How does a nanobody grip a surface made largely of exposed strands, small side chains and scattered hydrophobic residues, with acidic loops nearby? Covering such a site takes water away from polar groups, and packing and new hydrogen bonds have to repay that cost. That was the problem posed by the Fe-S cluster assembly protein HesB.

Target sequence: MLTLTENASTIIKTITGSGEESETSGLRISSETSDSPDLSVAAAGGPEPSDQVIEEGGARVFLEENAAVTLDDKVLDAQVDSSGAVQFTLIQQAS

Starting nanobody: EVKLVESGGGLVQPGGSLRLSCAASGFGARIISMAWYRQTPGKQRDLVADIDDDGRTYYGDSVKGRFTISRDNTKNTVYLQMNSLKPEDTAVYYCTAWYSIPSLPGTLRFSWGQGTQVTVSS

Predicted structure:
């Protein structure tokens, strides 16, 4: 199951909003196949019915079925670069 | 790097309309999804609308039915048509993009534009 670093959780909460709607919003990650390097990411107000829901540190990530398989052994990390943009990194979990 | 340039903000009366545009540019970047956020002073940025590369859309409840997000993938441009504007829609509107860099596998980035002011006032 995908895990988030503390840094990623904080940044995802910031990106996905505040207020009452932020109680269910998060990032949705999807893929056409479980082996594809081409992930689609968008902010979403809630999960689709078959999404895996990951909640860590107040952040929500919704994984489409293929993305859930692709990311099952990963850690999501994030950093703000010198330009103010956010860079996300996938790290292999230690088993 | 992806650069986001917003335009179309301004002053409008309640009940009026505005159309925001945002062009994304960046050498070697693949744009995944684009969105509009808005921020009022003293509050965090709120998601207004999102559109992904398959054309799926999401709208915040306060704007659903009044705002329409659309995208021209050939120009990497996103639009926000704002109808029936209310004073509570007054905010700075930020364009955003999720993107990857195909020459750098495993990259995933999110960038903000500088924002455009929308003011709804009589």
């Amino acid at each position: 199951m995908l895990t988030l670093t503390e840094n990623a959780s904080t940044i995802i909460k910031t990106i996905t909003g505040s207020g009452e709607e932020s109680e269910t919003s998060g990032l949705r990650i999807s893929s056409e196949t479980s082996d594809s390097p081409d992930l689609s990411v968008a902010a979403a107000g809630g999960p689709e019915p078959s999404d895996q829901v990951i909640e860590e540190g107040g952040a929500r990530v919704f994984l489409e079925e293929n993305a859930a398989v692709t990311l099952d052994d990963k850690v999501l990390d994030a950093q703000v670069d010198s330009s103010g943009a956010v860079q996300f990194t996938l790290i292999q979990q230690a088993s | 790097e992806v650069k986001l340039v917003e335009s179309g903000g301004g002053l409008v009366q309640p009940g009026g309309s505005l159309r925001l545009s945002c062009a994304a540019s960046g050498f070697g970047a693949r744009i995944i999804s684009m969105a509009w956020y808005r921020q009022t002073p003293g509050k965090q940025r709120d998601l207004v609308a999102d559109i992904d590369d398959d054309g799926r859309t999401y709208y915040g409840d306060s704007v659903k039915g009044r705002f329409t997000i659309s995208r021209d993938n050939t120009k990497n441009t996103v639009y926000l048509q704002m109808n029936s504007l209310k004073p509570e829609d007054t905010a700075v509107y930020y364009c955003t993009a999720w993107y990857s860099i195909p020459s750098l596998p495993g990259t995933l980035r999110f960038s903000w534009g500088q924002g455009t002011q929308v003011t709804v006032s009589s």

All structures and binding outcomes here were computed, and none was measured. Numbering runs sequentially along each chain and follows no antibody scheme. Each mutant was made from the best design so far, called the baseline, and compared with it.

Y58F+G106N, placed in the starting design, shifted predicted binding favorably. In CDR2, Phe58 lay against target Ala44 and Gly45 just as tyrosine had. In CDR3, Gly106 had only grazed target Phe88, whereas Asn106 made a main-chain hydrogen bond with target Leu90. Binder Ile32 and Phe110 also gained packing on target Val41 and Val86, respectively. Both replacements entered the baseline.

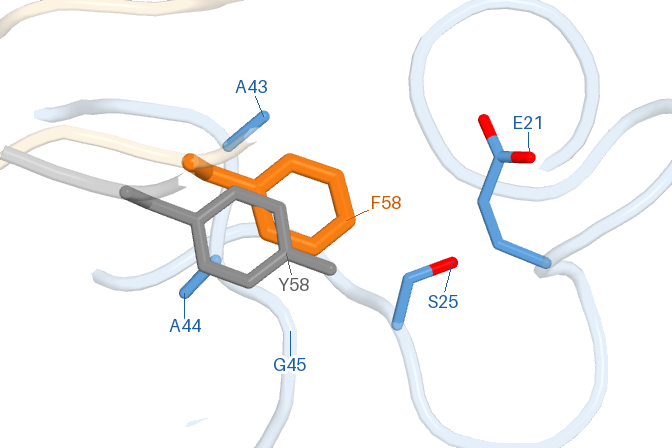
Y58F near target Glu21, Ser25 and Ala43 to Gly45, with the old side chain gray, the new one orange and target residues blue. These views use one predicted model apiece and draw its polar contacts as dashes; a bond that most other predictions lack is treated as absent in the text.

Predicted affinity with the reversal F58Y was essentially unaltered. Either ring covered target Ala44 and Gly45, so the hydroxyl seemed unimportant. This pointed to G106N as the source of the earlier gain, perhaps because a residue less flexible than glycine steadied the backbone pairing. The baseline kept Phe58.

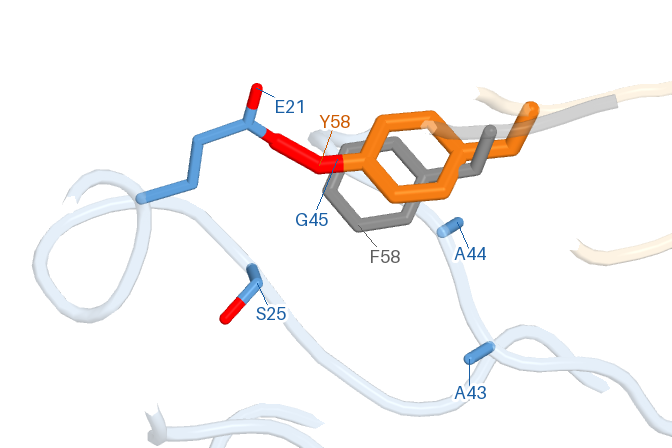
F58Y beside target Ala43, Ala44 and Gly45.

F58I+W98Q versus the baseline gave the predicted advantage to the baseline. Trp98 in CDR3 had bridged a hydrophobic cluster of target Ile15, Leu27, Val41 and Phe88. In an altered pose, Gln98 met target Gln87 and Phe88 and hydrogen-bonded to the latter's backbone, while binder Ile58 left its patch and merely brushed target Thr89. Losing either aromatic ring could have been responsible.

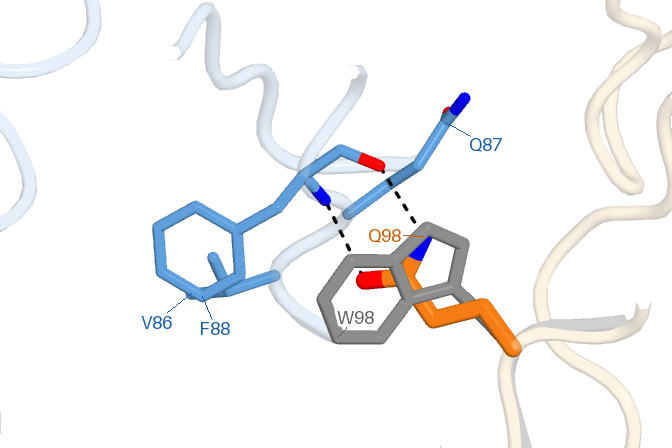
W98Q near target Val86, Gln87 and Phe88, with the old binder overlaid on the new pose.

The set S33D+D54N+N106D underperformed the baseline in the predictions. Ser33 in CDR1 had hydrogen-bonded to the backbone of target Val41; aspartate, whose charged side chain cannot donate such a bond, only packed there and on target Ala42. Binder Asp50 also lost its bond to target Ala43. Asn54 in CDR2 removed a like charge near target Glu32, and binder Asp106 kept the pairing with target Leu90, so the lost bonds were a plausible cause.

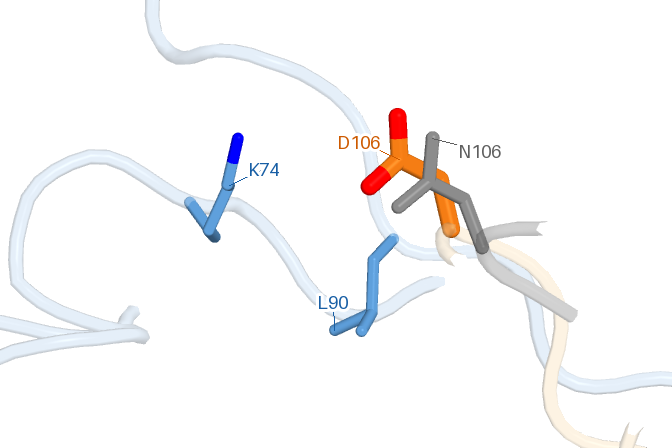
N106D beside target Lys74 and Leu90.

F58S alone shifted modelled binding unfavorably. Serine traded the ring's packing on target Ala44 and Gly45 for a hydrogen bond to the Gly45 backbone. Elsewhere, binder Arg109 gained a salt bridge with target Asp81, while binder Asp53 lost its bond to target Ser40. Alanine and glycine leave the main chain exposed, and a broad ring probably covered it better than a small polar group could.

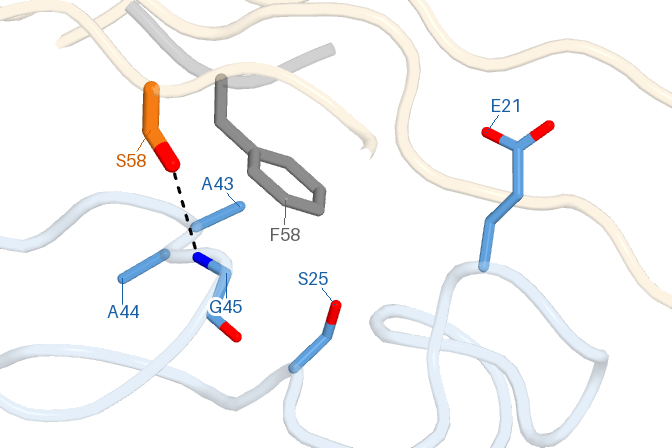
F58S beside target Ala43, Ala44 and Gly45.

Predicted affinity with A29V+R109S was improved. Position 29 in CDR1 had no stable target contact before or after. In CDR3, Ser109 kept arginine's hydrogen bond to target Gln87 while giving up its packing there. A shorter side chain may have cost less to immobilize, although the contacts did not explain the gain or assign it to either replacement. Both were carried forward.

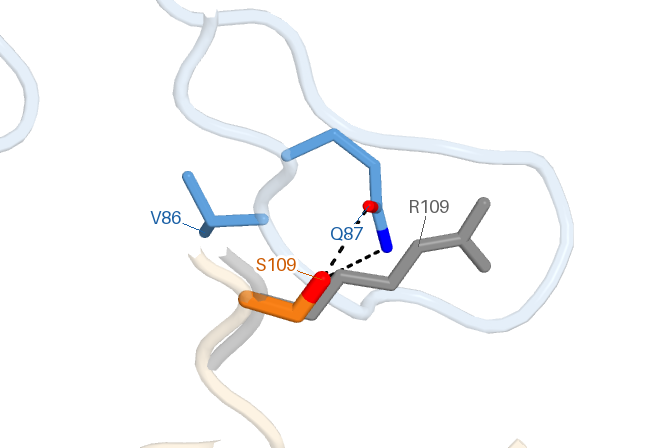
R109S beside target Val86 and Gln87.

Between I32V+R56N and the baseline, the computed advantage went to the baseline. Ile32 in CDR1 had reached target Ser40 and Val41, but valine, one carbon smaller, reached only Ser40. Asn56 in CDR2 removed a positive charge near target Arg28 without forming a lasting contact. Any electrostatic relief was apparently too little to carry the pair.

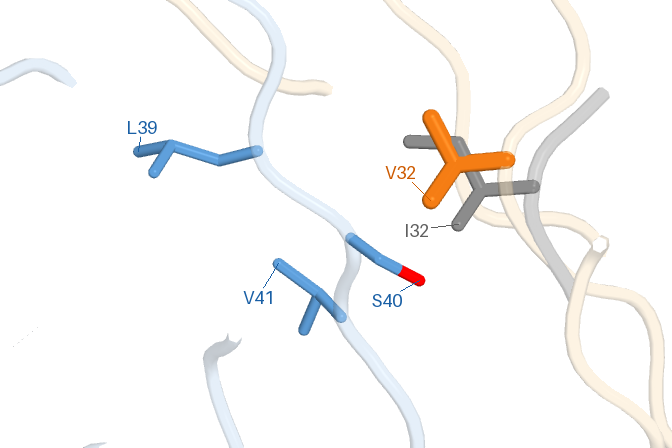
I32V beside target Leu39, Ser40 and Val41.

The pair D50F+N106L was predicted to underperform the baseline. Phe50 in CDR2 rested on target Ala42 and Ala43 but could not reproduce aspartate's hydrogen bond to the Ala43 backbone. Binder Leu106 packed against target Pro37, Leu39 and Leu90, and its main-chain bond moved from Leu90 to Pro37. Binder Asp53 also let go of target Ser40. The added hydrophobic contact seemingly did not repay the rearrangement.

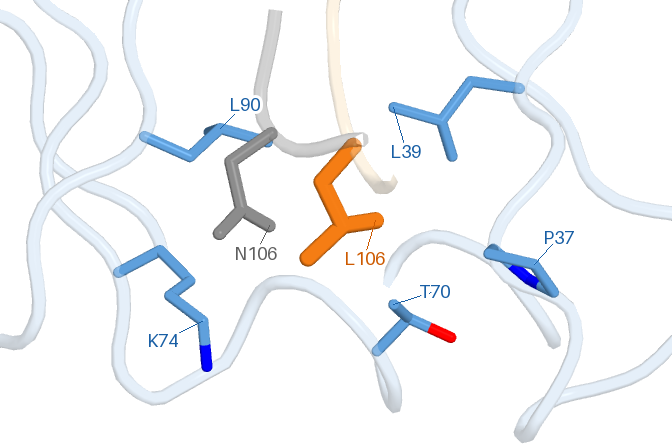
N106L among target Pro37, Leu39, Thr70, Lys74 and Leu90.

Putting R56G+F110Y into the baseline moved predicted binding in the unfavorable direction. Binder Gly56 removed the like charge near target Arg28, and Tyr110 in CDR3 preserved phenylalanine's packing on target Ile15 and Val86, along with the backbone bond to Val86. The contacts showed no clear cause; a looser CDR2 and a poorly accommodated hydroxyl were both candidates.

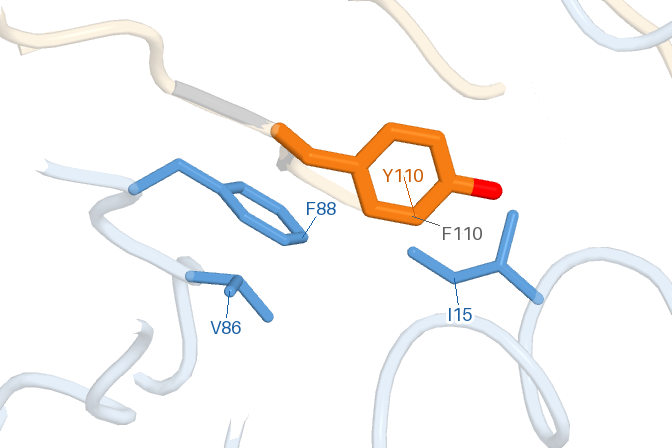
F110Y beside target Ile15, Val86 and Phe88.

Computed affinity with D52F+F58T was severely compromised. Phe52 in CDR2 settled against target Ala42, which aspartate had only skimmed, but binder Thr58 lost the ring's hold on target Ala44 and Gly45. Binder Ser33 and Asp50 lost their bonds to the target backbone, and framework Tyr37 stopped packing on target Ile15. Adding bulk at one spot while removing it at another may have unseated this face.

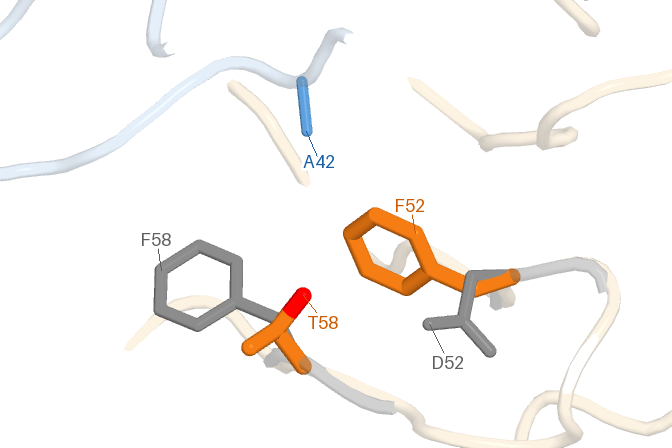
F58T and D52F with target Ala42, the old binder overlaid on the new pose.

W98I+N106I against the baseline left a large predicted advantage with the baseline. The mutant could not be placed reliably on the target, so its contacts were unknown. Isoleucine probably could not span the hydrophobic cluster as binder Trp98 had, though a branched residue at binder position 106 might also have disturbed the pairing with target Leu90.

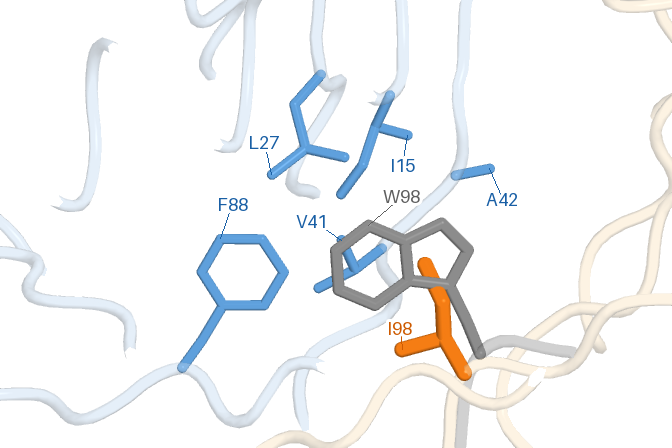
W98I with target Ile15, Leu27, Val41, Ala42 and Phe88.

The set D50N+W98P fell far short of the baseline in predicted binding, and it too lacked a dependable pose. Proline removed both the indole and a backbone NH from CDR3, while asparagine altered the binder group that had bonded to target Ala43. Their effects could not be separated.

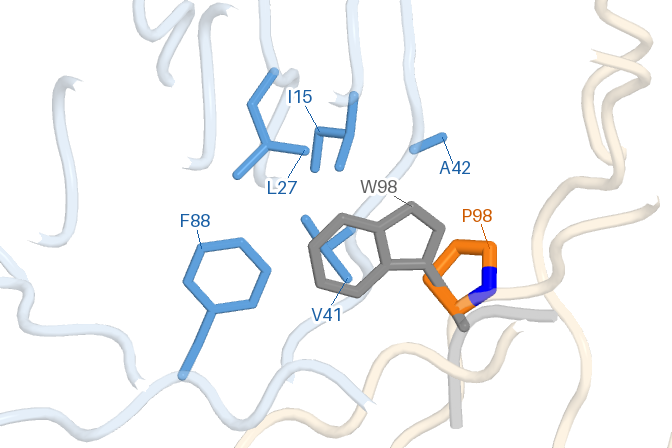
W98P with target Ile15, Leu27, Val41, Ala42 and Phe88.

F110Y by itself shifted expected binding unfavorably. Its contacts with target Ile15 and Val86 persisted, and binder Thr107 even gained packing on target Thr89, so lost contacts were not the explanation. The likely cost was a hydroxyl taken out of water and placed in nonpolar surroundings. Unlike binder position 58, this site distinguished the two rings.

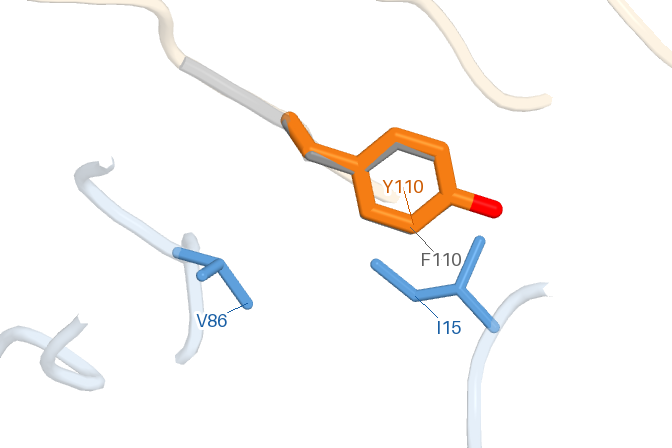
F110Y beside target Ile15 and Val86.

Modelled affinity with S33L+F58Y+F110L was greatly reduced, and no trustworthy pose emerged. F58Y had been neutral alone, which cast suspicion on the other two replacements. Binder Leu33 had no hydroxyl to offer the backbone of target Val41, and binder Leu110 had no flat ring to lay against target Ile15.

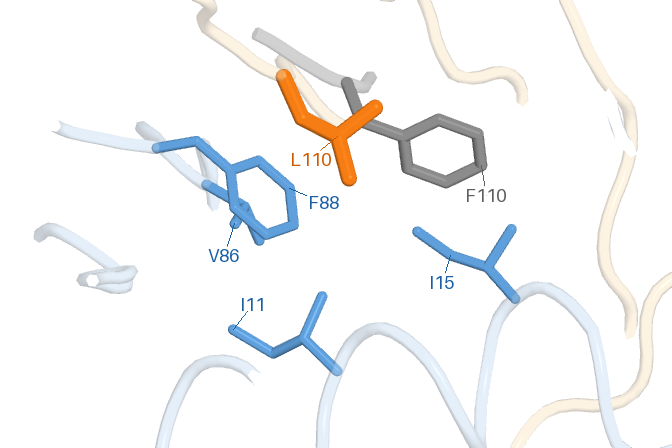
F110L with target Ile11, Ile15, Val86 and Phe88.

S109T versus the baseline gave the predicted advantage to the mutant. Serine's hydrogen bond to target Gln87 gave way to glancing contacts with target Ala85, Val86 and Gln87, and binder Phe110 lost its packing on Val86. Those changes did not account for the gain. Threonine favors extended backbones, so it may have stabilized the CDR3 stretch that paired with the target strand. Thr109 joined the baseline.

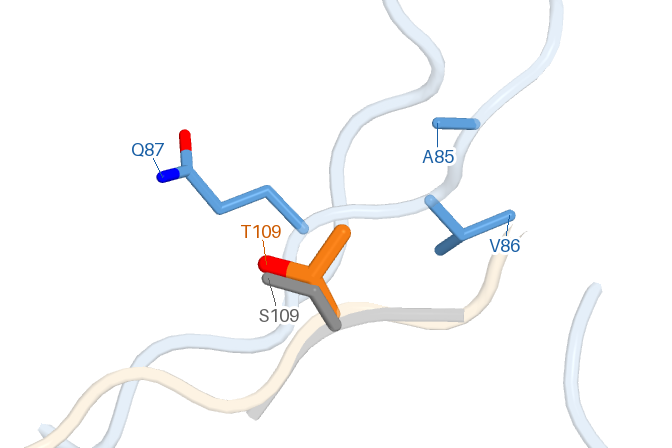
S109T beside target Ala85, Val86 and Gln87.

The set I32M+D52A+N106W outperformed that baseline in the predictions. Binder Trp106 retained the main-chain bond with target Leu90 and spread across target Pro37, Thr70, Lys74 and Leu90. Binder Met32 covered target Ser40 and Val41 as isoleucine had, and binder Ala52, like aspartate, hardly reached target Ala42. Elsewhere, binder Ser33 gained a main-chain bond with target Val41, binder Pro105 met target Pro37, and binder Thr109 hydrogen-bonded to target Gln87. An indole suits the nonpolar surfaces of proline, leucine and the lysine stem, making it an attractive explanation, but no mutant isolated it. All three replacements were kept.

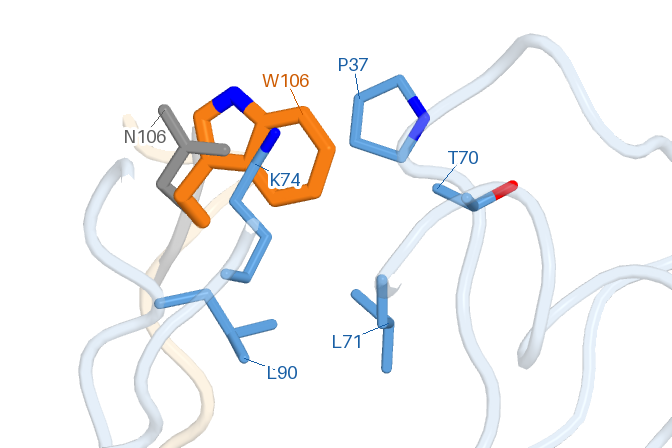
N106W among target Pro37, Thr70, Leu71, Lys74 and Leu90.

D53I+Y59W+F110W, added to the new baseline, shifted predicted binding sharply for the worse. In CDR2, Ile53 forfeited aspartate's hydrogen bond to target Ser40, and Trp59 lost tyrosine's faint contact with target Glu21. Binder Trp110 kept its backbone bond and packed on target Ile15 and Val86, but binder Tyr37 no longer packed on Ile15 and binder Thr109 released target Gln87. Crowding by the larger ring may have compounded the missing polar contact.

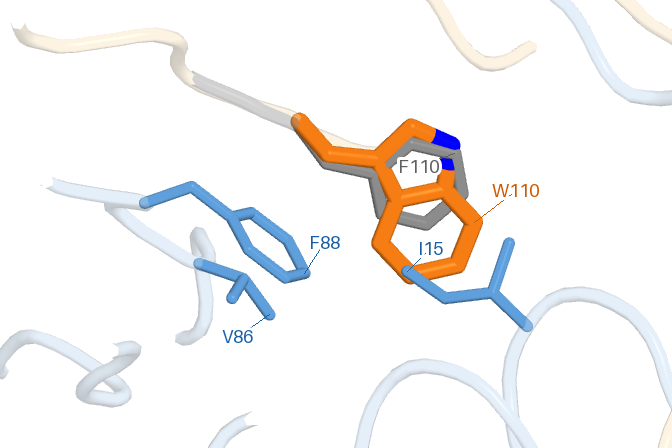
F110W beside target Ile15, Val86 and Phe88.

Expected affinity with T107W+L108F was about the same. In CDR3, Trp107 turned threonine's light contacts into a hydrogen bond to target Gln87 and packing on target Thr89. Binder Phe108 kept the backbone bond with target Phe88 and added packing on target Val41, Leu76 and Phe88. However, binder Ser33 lost its main-chain pairing with target Val41, possibly offsetting the gains. Neither replacement was adopted.

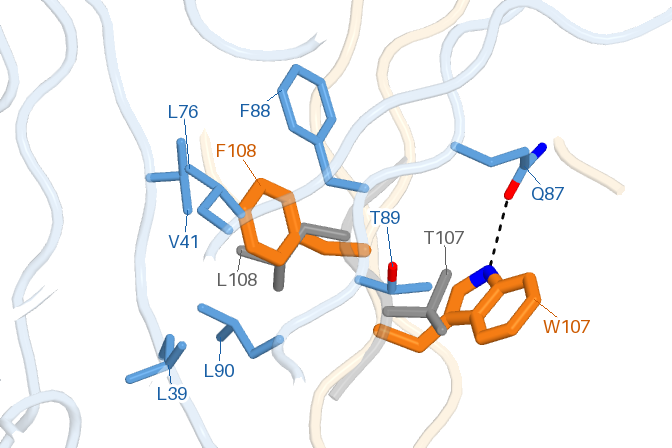
L108F and T107W near target Val41, Leu76, Gln87, Phe88 and Thr89.

W98V against the baseline came out in the baseline's favor for predicted binding. Valine reached target Val41 but none of the other residues under the indole, namely Ile15, Leu27 and Phe88. The main-chain bond between binder Ser33 and target Val41 also disappeared. This single replacement suggested that the position needed reach as well as hydrophobicity.

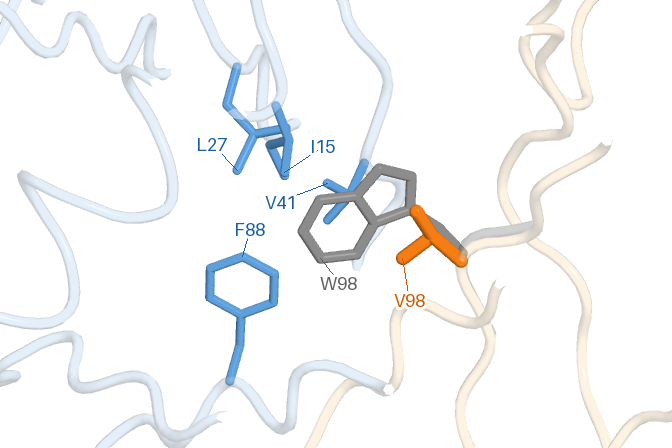
W98V among target Ile15, Leu27, Val41 and Phe88.

The best design overall carried A29V+I32M+D52A+Y58F+G106W+R109T relative to the start. It was predicted to bind far better than the starting nanobody, with a confidently modelled interface.

Final sequence: EVKLVESGGGLVQPGGSLRLSCAASGFGVRIMSMAWYRQTPGKQRDLVADIADDGRTFYGDSVKGRFTISRDNTKNTVYLQMNSLKPEDTAVYYCTAWYSIPSLPWTLTFSWGQGTQVTVSS

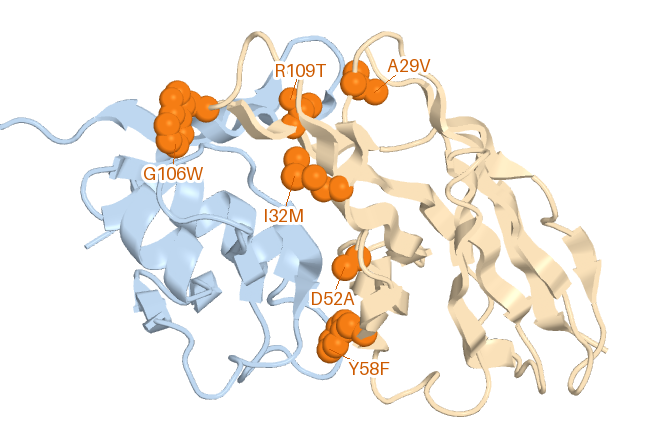
The final complex, with the target pale blue, the binder pale orange and side chains that differ from the start as orange spheres.

Taken together, the predictions favored a binder that paired with HesB's exposed backbone and covered the neighboring nonpolar patches with rings. CDR3 positions 106, 108 and 110 made main-chain bonds with target Leu90, Phe88 and Val86. Around that pairing, the preferred binder residues were Trp98 across the hydrophobic cluster, Phe110 against target Ile15, and threonine at 109. Tryptophan at 106 also belonged to the best design, though it was tested only in combination.

Along target Ser40 to Gly45, the predictions favored phenylalanine or tyrosine at binder position 58. With less certainty, because these were changed only in groups, they favored methionine or isoleucine at binder position 32 and the compact hydrogen-bonding binder residues Ser33, Asp50 and Asp53. They argued against shrinking the binder's rings at 58 and 98, adding a hydroxyl at 110, or gaining hydrophobic contact at the expense of existing hydrogen bonds to the target's strands.